Side-chain chemistry at a minibinder interface with MinC

A binder for this site on the probable septum site-determining protein MinC, from Hydrogenibacillus, must cover aromatic and aliphatic side chains while accommodating the charged residues around them. Here a helical, 68-residue minibinder is varied against that surface, and each variant is compared with the parent sequence, the best design up to that point. All structures and outcomes are computed predictions, and none comes from an assay.

Target sequence: MAARAPRLHIKGTRDGLVFYFDPNASVEELLVALEERLTEGIDRLAERGGPTPVILHFGTRFVPEEVLAAILEAFRSRPALVVREVVRDVYRKDEVEQMLRRARMRTEVGIIRSGELVESEGDILILGDVNPGGVVRAGGNIFVFGQLAGVAHAGCGGRSRLIVAHDFRATHLSIGGVHAEAVPPEHYGRGAFVRLEGEALRFYPIGALRTLDLGAPV

Starting binder sequence: MSSSSISDIIKMLRLLKEIEALVIALFIVDDAIEEDPENREKYKEIREELREALPRAIEASEEVAKKL

Predicted starting complex, target first:
Amino acid sequence: MAARAPRLHIKGTRDGLVFYFDPNASVEELLVALEERLTEGIDRLAERGGPTPVILHFGTRFVPEEVLAAILEAFRSRPALVVREVVRDVYRKDEVEQMLRRARMRTEVGIIRSGELVESEGDILILGDVNPGGVVRAGGNIFVFGQLAGVAHAGCGGRSRLIVAHDFRATHLSIGGVHAEAVPPEHYGRGAFVRLEGEALRFYPIGALRTLDLGAPV
Amino acid sequence: MSSSSISDIIKMLRLLKEIEALVIALFIVDDAIEEDPENREKYKEIREELREALPRAIEASEEVAKKL
């Protein structure tokens, strides 16, 4: 009940309702929170007749045009609320396009052999092995249902920031530009995963996936 | 731009979370089969359900992506 951190804060003012969008929340978290608040009948807080002015405050978060359009569309179906102003402090181009490209999971079946490169701006799922000399480079997570004996470079674009394998023998690893020098002996040749935690990579046995909170955004 | 774009964006993001969860669950179930022999057959049944669900979720996400 009290443990949920708000991703969207709504404040009543003389000028109407101000929606503060948490700059650290994911786009998905913000859109879900908005839908919940609008479905819960937030307009009941407006005691005046006629439409209540709404100010959207994005703070330091860049909001791509497609996301802003989707947010504005959610208000259009609710005539009791009228968006009068959008306040934004930072511009970044094409963030929605990057998000959509990172949304795709690339799946490969078979062996990634020496000299081969598998690349994706999103997650990569290998149903098979990555042999020595094979390289997998993802903008998100890397999942190997088999032996990971080559090189794996994962990104920060995935929610979980992981490299996971049934048999972990990789020669070089990185997540988001943070490198691991070697697979620790207790994990070598075994099921394991690596997670980017803060600015360091940490290795875990596969069983630890049960207890790890993988949904928290950074 | 579609008039249902916020709904499609939410659906896409939920499917991606579901796909990640299914992949992680498969790793967990594979480990449980080795580590908990008393419940091995139950875990094998769950594994088959996950193996059926994952391709469907991936296909669904690709269909939604075409709308975006």

The first variant changes E to R at position 20 and V to I at position 23, in the binder's first helix. E20 interacts with target R159 and S160 but lies near the like-charged D123, while V23 rests against target M105, L125, F143 and F145. Predicted binding improves, and this becomes the parent sequence. The pose shifts, R20 forms a salt bridge with target D123, and I23 keeps valine's partners. Relieved repulsion or fuller packing could be responsible.

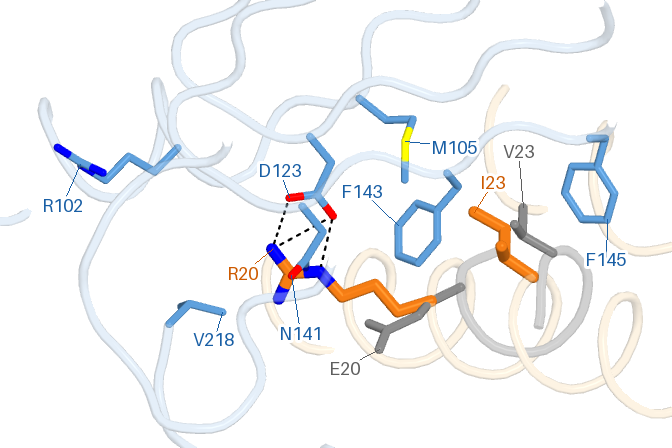
E to R at position 20 and V to I at position 23, with old side chains gray, new ones orange, and target residues including M105, D123 and F143 blue. These views use one predicted model apiece and draw its polar contacts as dashes; the text counts only contacts that most of the models share.

Changing F to L at position 27 replaces a ring lodged among target F143, V144, F145, V164, A165, H166 and L209. Predicted recognition is far poorer. Leucine reaches only target F145, V164, I206 and L209, suggesting that it is too small to fill this pocket.

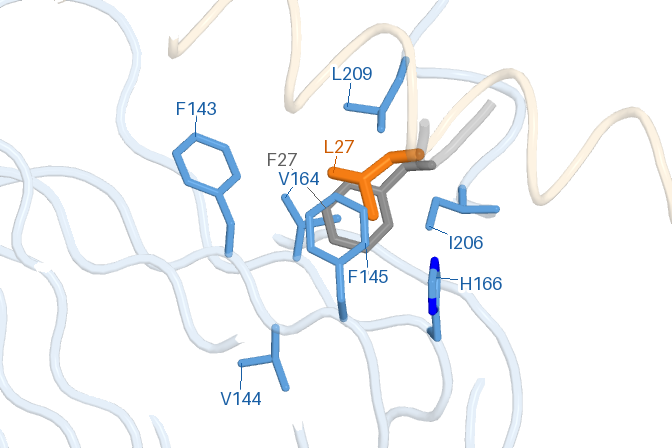
F to L at position 27, with target F143, F145, V164 and H166.

The change of L to N at position 26 alters a side chain lying against target F145. The computed outcome is a loss. Asparagine still meets that ring, but a polar amide is probably a poorer partner for it.

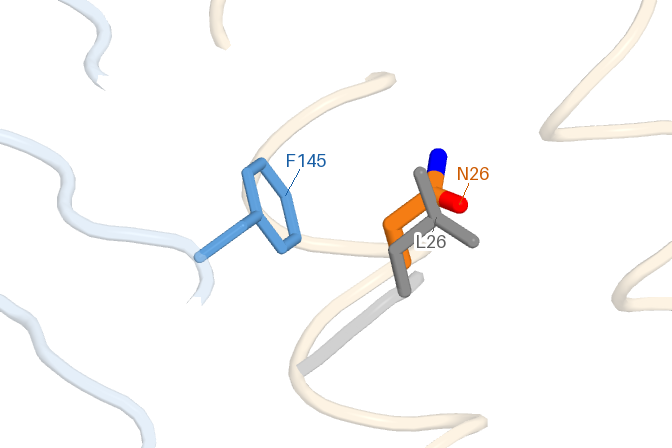
L to N at position 26, beside target F145.

The next variant combines L to M at position 13, where leucine grazes target M99 and A103, with F to Y at position 27, in the pocket. It is predicted to be about equivalent to the parent sequence, which is retained. M13 settles against target M99, and Y27 hydrogen bonds to the backbone of target V144 and V164. The pocket appears to accept either ring, with the new bonds perhaps only repaying the cost of burying a hydroxyl.

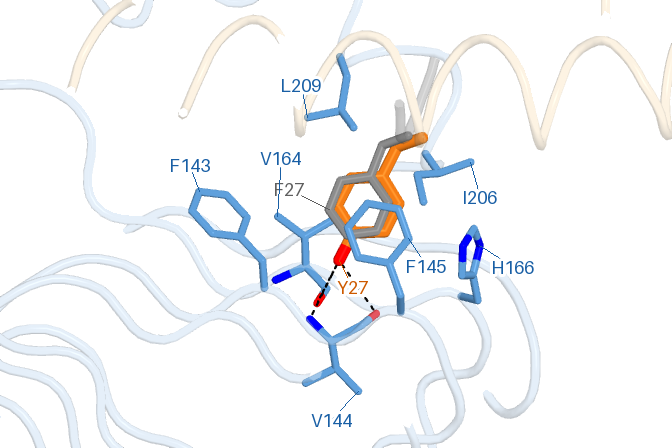
F to Y at position 27, with target F143, V144, F145 and V164.

Changing D to P at position 30 replaces a hydrogen-bonding partner of target H166. The modelled binder underperforms the parent sequence. Proline makes no lasting target contact and probably distorts the helix, a cost that a new salt bridge from binder E35 to target R210 does not offset.

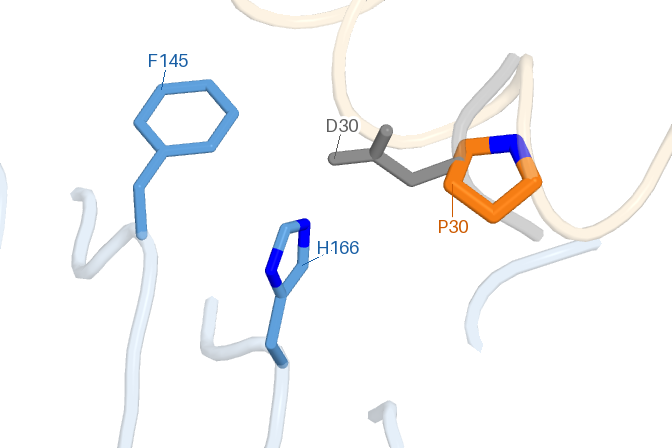
D to P at position 30, with target F145 and H166.

The change of I to M at position 23 affects contacts with target M105, L125, F143 and F145. Predicted binding weakens. Methionine loses target M105, although binder L16 now reaches it, and the flexible chain may fit less snugly than branched isoleucine.

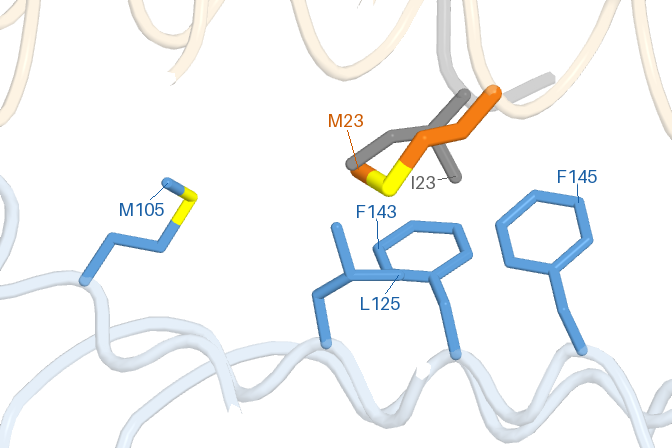
I to M at position 23, with target M105, L125, F143 and F145.

Changing I to L at position 24 reshapes a side chain touching target L209 and L214. Predicted recognition is intact, and the parent sequence stands. Leucine meets the same pair, which seems indifferent to the branching.

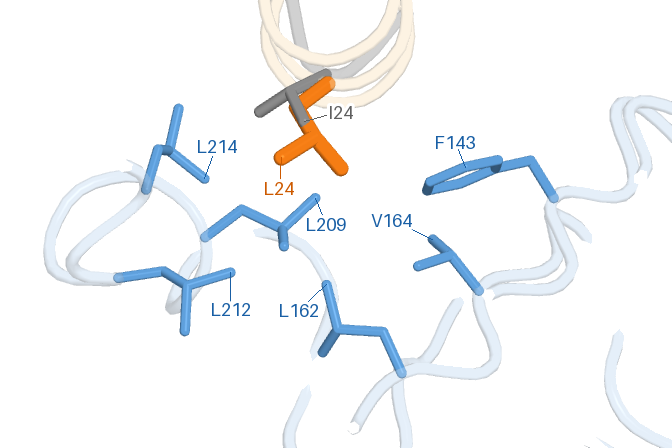
I to L at position 24, with target L209 and L214.

The change of L to I at position 13 revisits the glancing contact with target M99 and A103. The computed outcome is neither gain nor loss, so leucine stays. Isoleucine engages target M99, L100 and A103, and binder I10 reaches target Y91, but these additions bring no evident benefit.

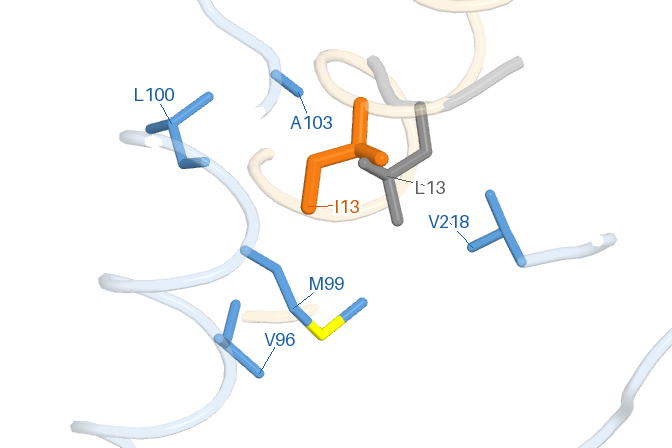
L to I at position 13, with target M99, L100 and A103.

Changing I to D at position 28 puts a charge where isoleucine leans on target L209 and R210. Against the parent sequence, the prediction is far worse. D28 forms a salt bridge with target R210, which apparently cannot replace the nonpolar packing.

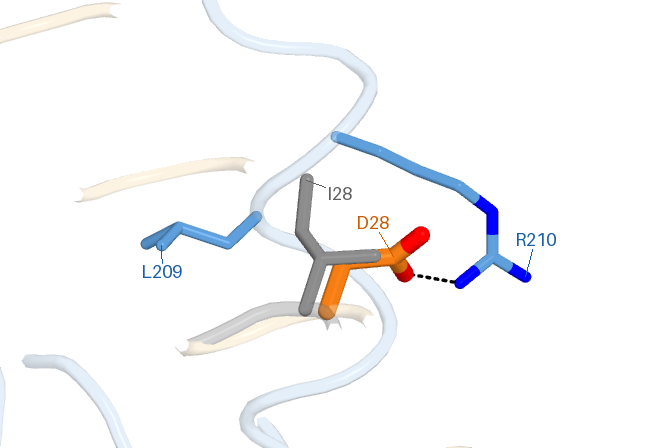
I to D at position 28, with target L209 and R210.

The change of I to V at position 19 shortens a side chain resting on target M105. The modelled binder roughly matches the parent sequence and does not replace it. Valine only brushes the methionine, so close contact here may matter little.

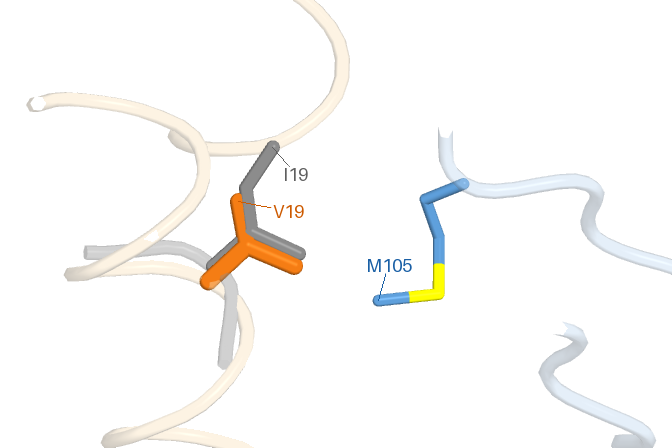
I to V at position 19, beside target M105.

Changing I to Q at position 28 substitutes a neutral amide for the isoleucine against target L209 and R210. Predicted binding is weakened. Glutamine hydrogen bonds to the backbone of target L209, yet both polar replacements tried here point to a need for hydrophobic surface.

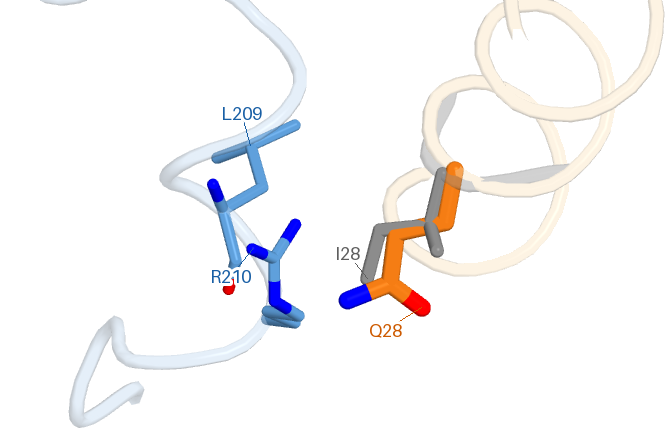
I to Q at position 28, with target L209 and R210.

In the binder's second helix, A to D at position 65 replaces a residue that scarcely reaches target R104. Predicted recognition is better, and the change enters the parent sequence. D65 forms a salt bridge with that arginine, plausibly helping because little packing is sacrificed. Binder S4 and I6 also gain contact with target K93, and binder I10 with target Y91.

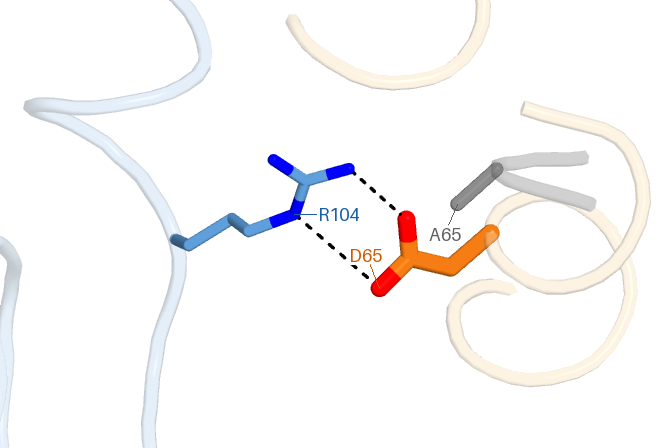
A to D at position 65, beside target R104.

The change of L to M at position 16 concerns a first-helix contact with target A103. The computed outcome is a wash, and leucine is kept. Methionine extends to target R104 and M105, and binder L68 meets target L100, but the loss of contacts with target K93 and Y91 may cancel any benefit.

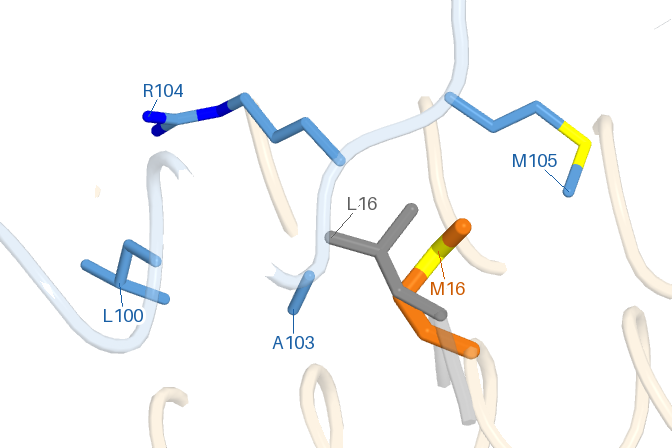
L to M at position 16, with target A103, R104 and M105.

Changing D to S at position 30 again replaces the side chain hydrogen bonded to target H166. The prediction is about equivalent, and aspartate remains. Serine hardly reaches the histidine, which suggests that the bond is dispensable and that proline's penalty arises in the backbone.

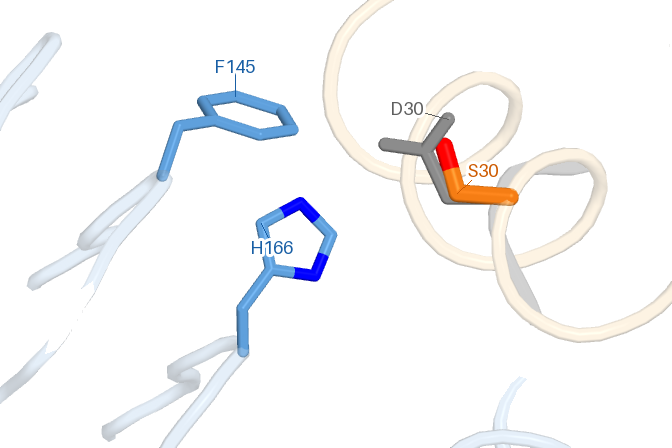
D to S at position 30, with target F145 and H166.

Another variant pairs L to V at position 13, where leucine now touches target M99, L100 and V218, with D to F at position 31, which lies against target I206. The modelled binder underperforms the parent sequence. V13 retains target M99 and L100, while F31 covers target I206 and G207. The contacts offer no clear explanation, and neither change is isolated.

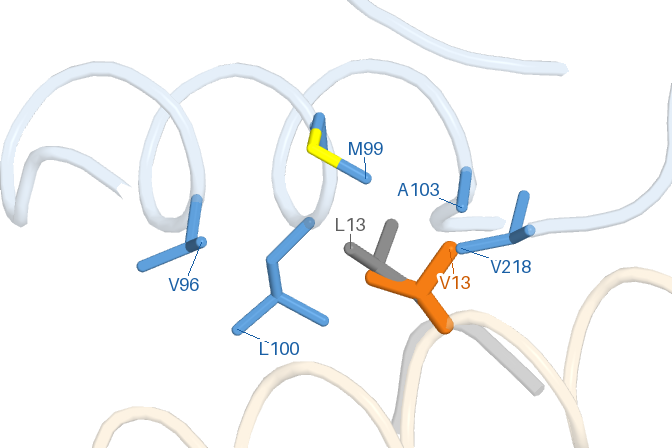
L to V at position 13, with target M99, L100 and V218.

The change of R to V at position 20 comes with E to Y at position 35. R20 pairs with target D123, while E35 skims target R190. Predicted binding is essentially unchanged, and neither change is kept. V20 lightly touches target M105, D123 and F143, and Y35 finds no stable partner. The salt bridge thus seems unnecessary, and any earlier benefit at position 20 may come from removing glutamate.

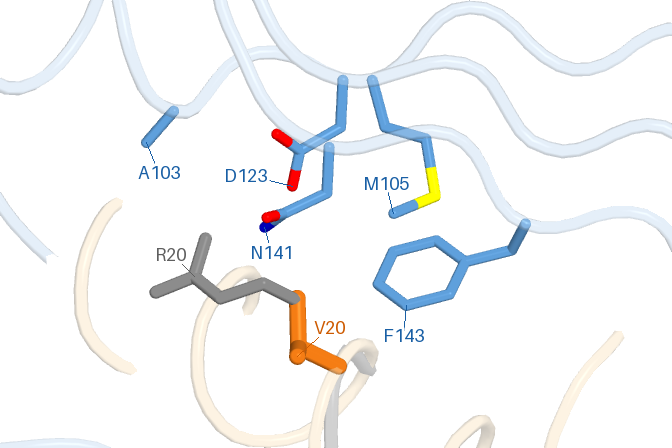
R to V at position 20, with target M105, D123 and F143.

Changing S to H at position 61 enlarges a second-helix residue with no persistent target contact. Predicted recognition is better, and the change is adopted. Histidine hydrogen bonds to the backbone of target A103 and lies against target R104, probably spanning a gap that serine cannot. Contacts near the binder's N terminus also rearrange and may contribute.

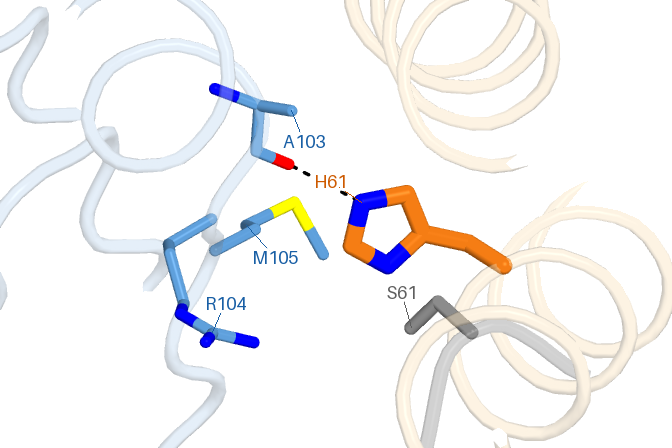
S to H at position 61, with target A103, R104 and M105.

This last variant is the best overall. It carries R20, I23, H61 and D65, has a confidently modelled interface, and is predicted to bind far better than the starting design.

Final binder sequence: MSSSSISDIIKMLRLLKEIRALIIALFIVDDAIEEDPENREKYKEIREELREALPRAIEAHEEVDKKL

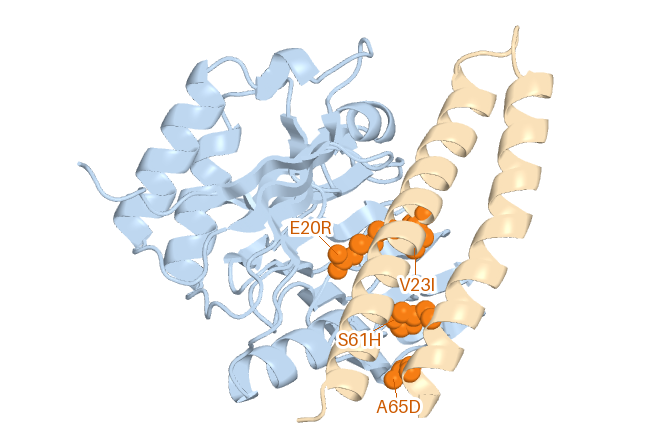
The final complex, with the target pale blue, the binder pale orange, and side chains that differ from the start as orange spheres.

The predictions favor a hydrophobic face on the binder's first helix. It needs an aromatic ring at position 27 for the pocket around target F143, F145 and V164, isoleucine rather than methionine at 23, and nonpolar side chains at 26 and 28. Binder positions 13, 16, 19 and 24 tolerate the conservative hydrophobic exchanges tried singly.

Around this core, the predictions favor histidine at binder position 61 and aspartate at 65, both engaging target R104, and probably a nonacidic residue at 20, near target D123. They disfavor shrinking the ring at 27 to leucine, placing proline in the helix at 30, and trading hydrophobic packing for polar groups at 26 or 28, even when the trade supplies a hydrogen bond or salt bridge.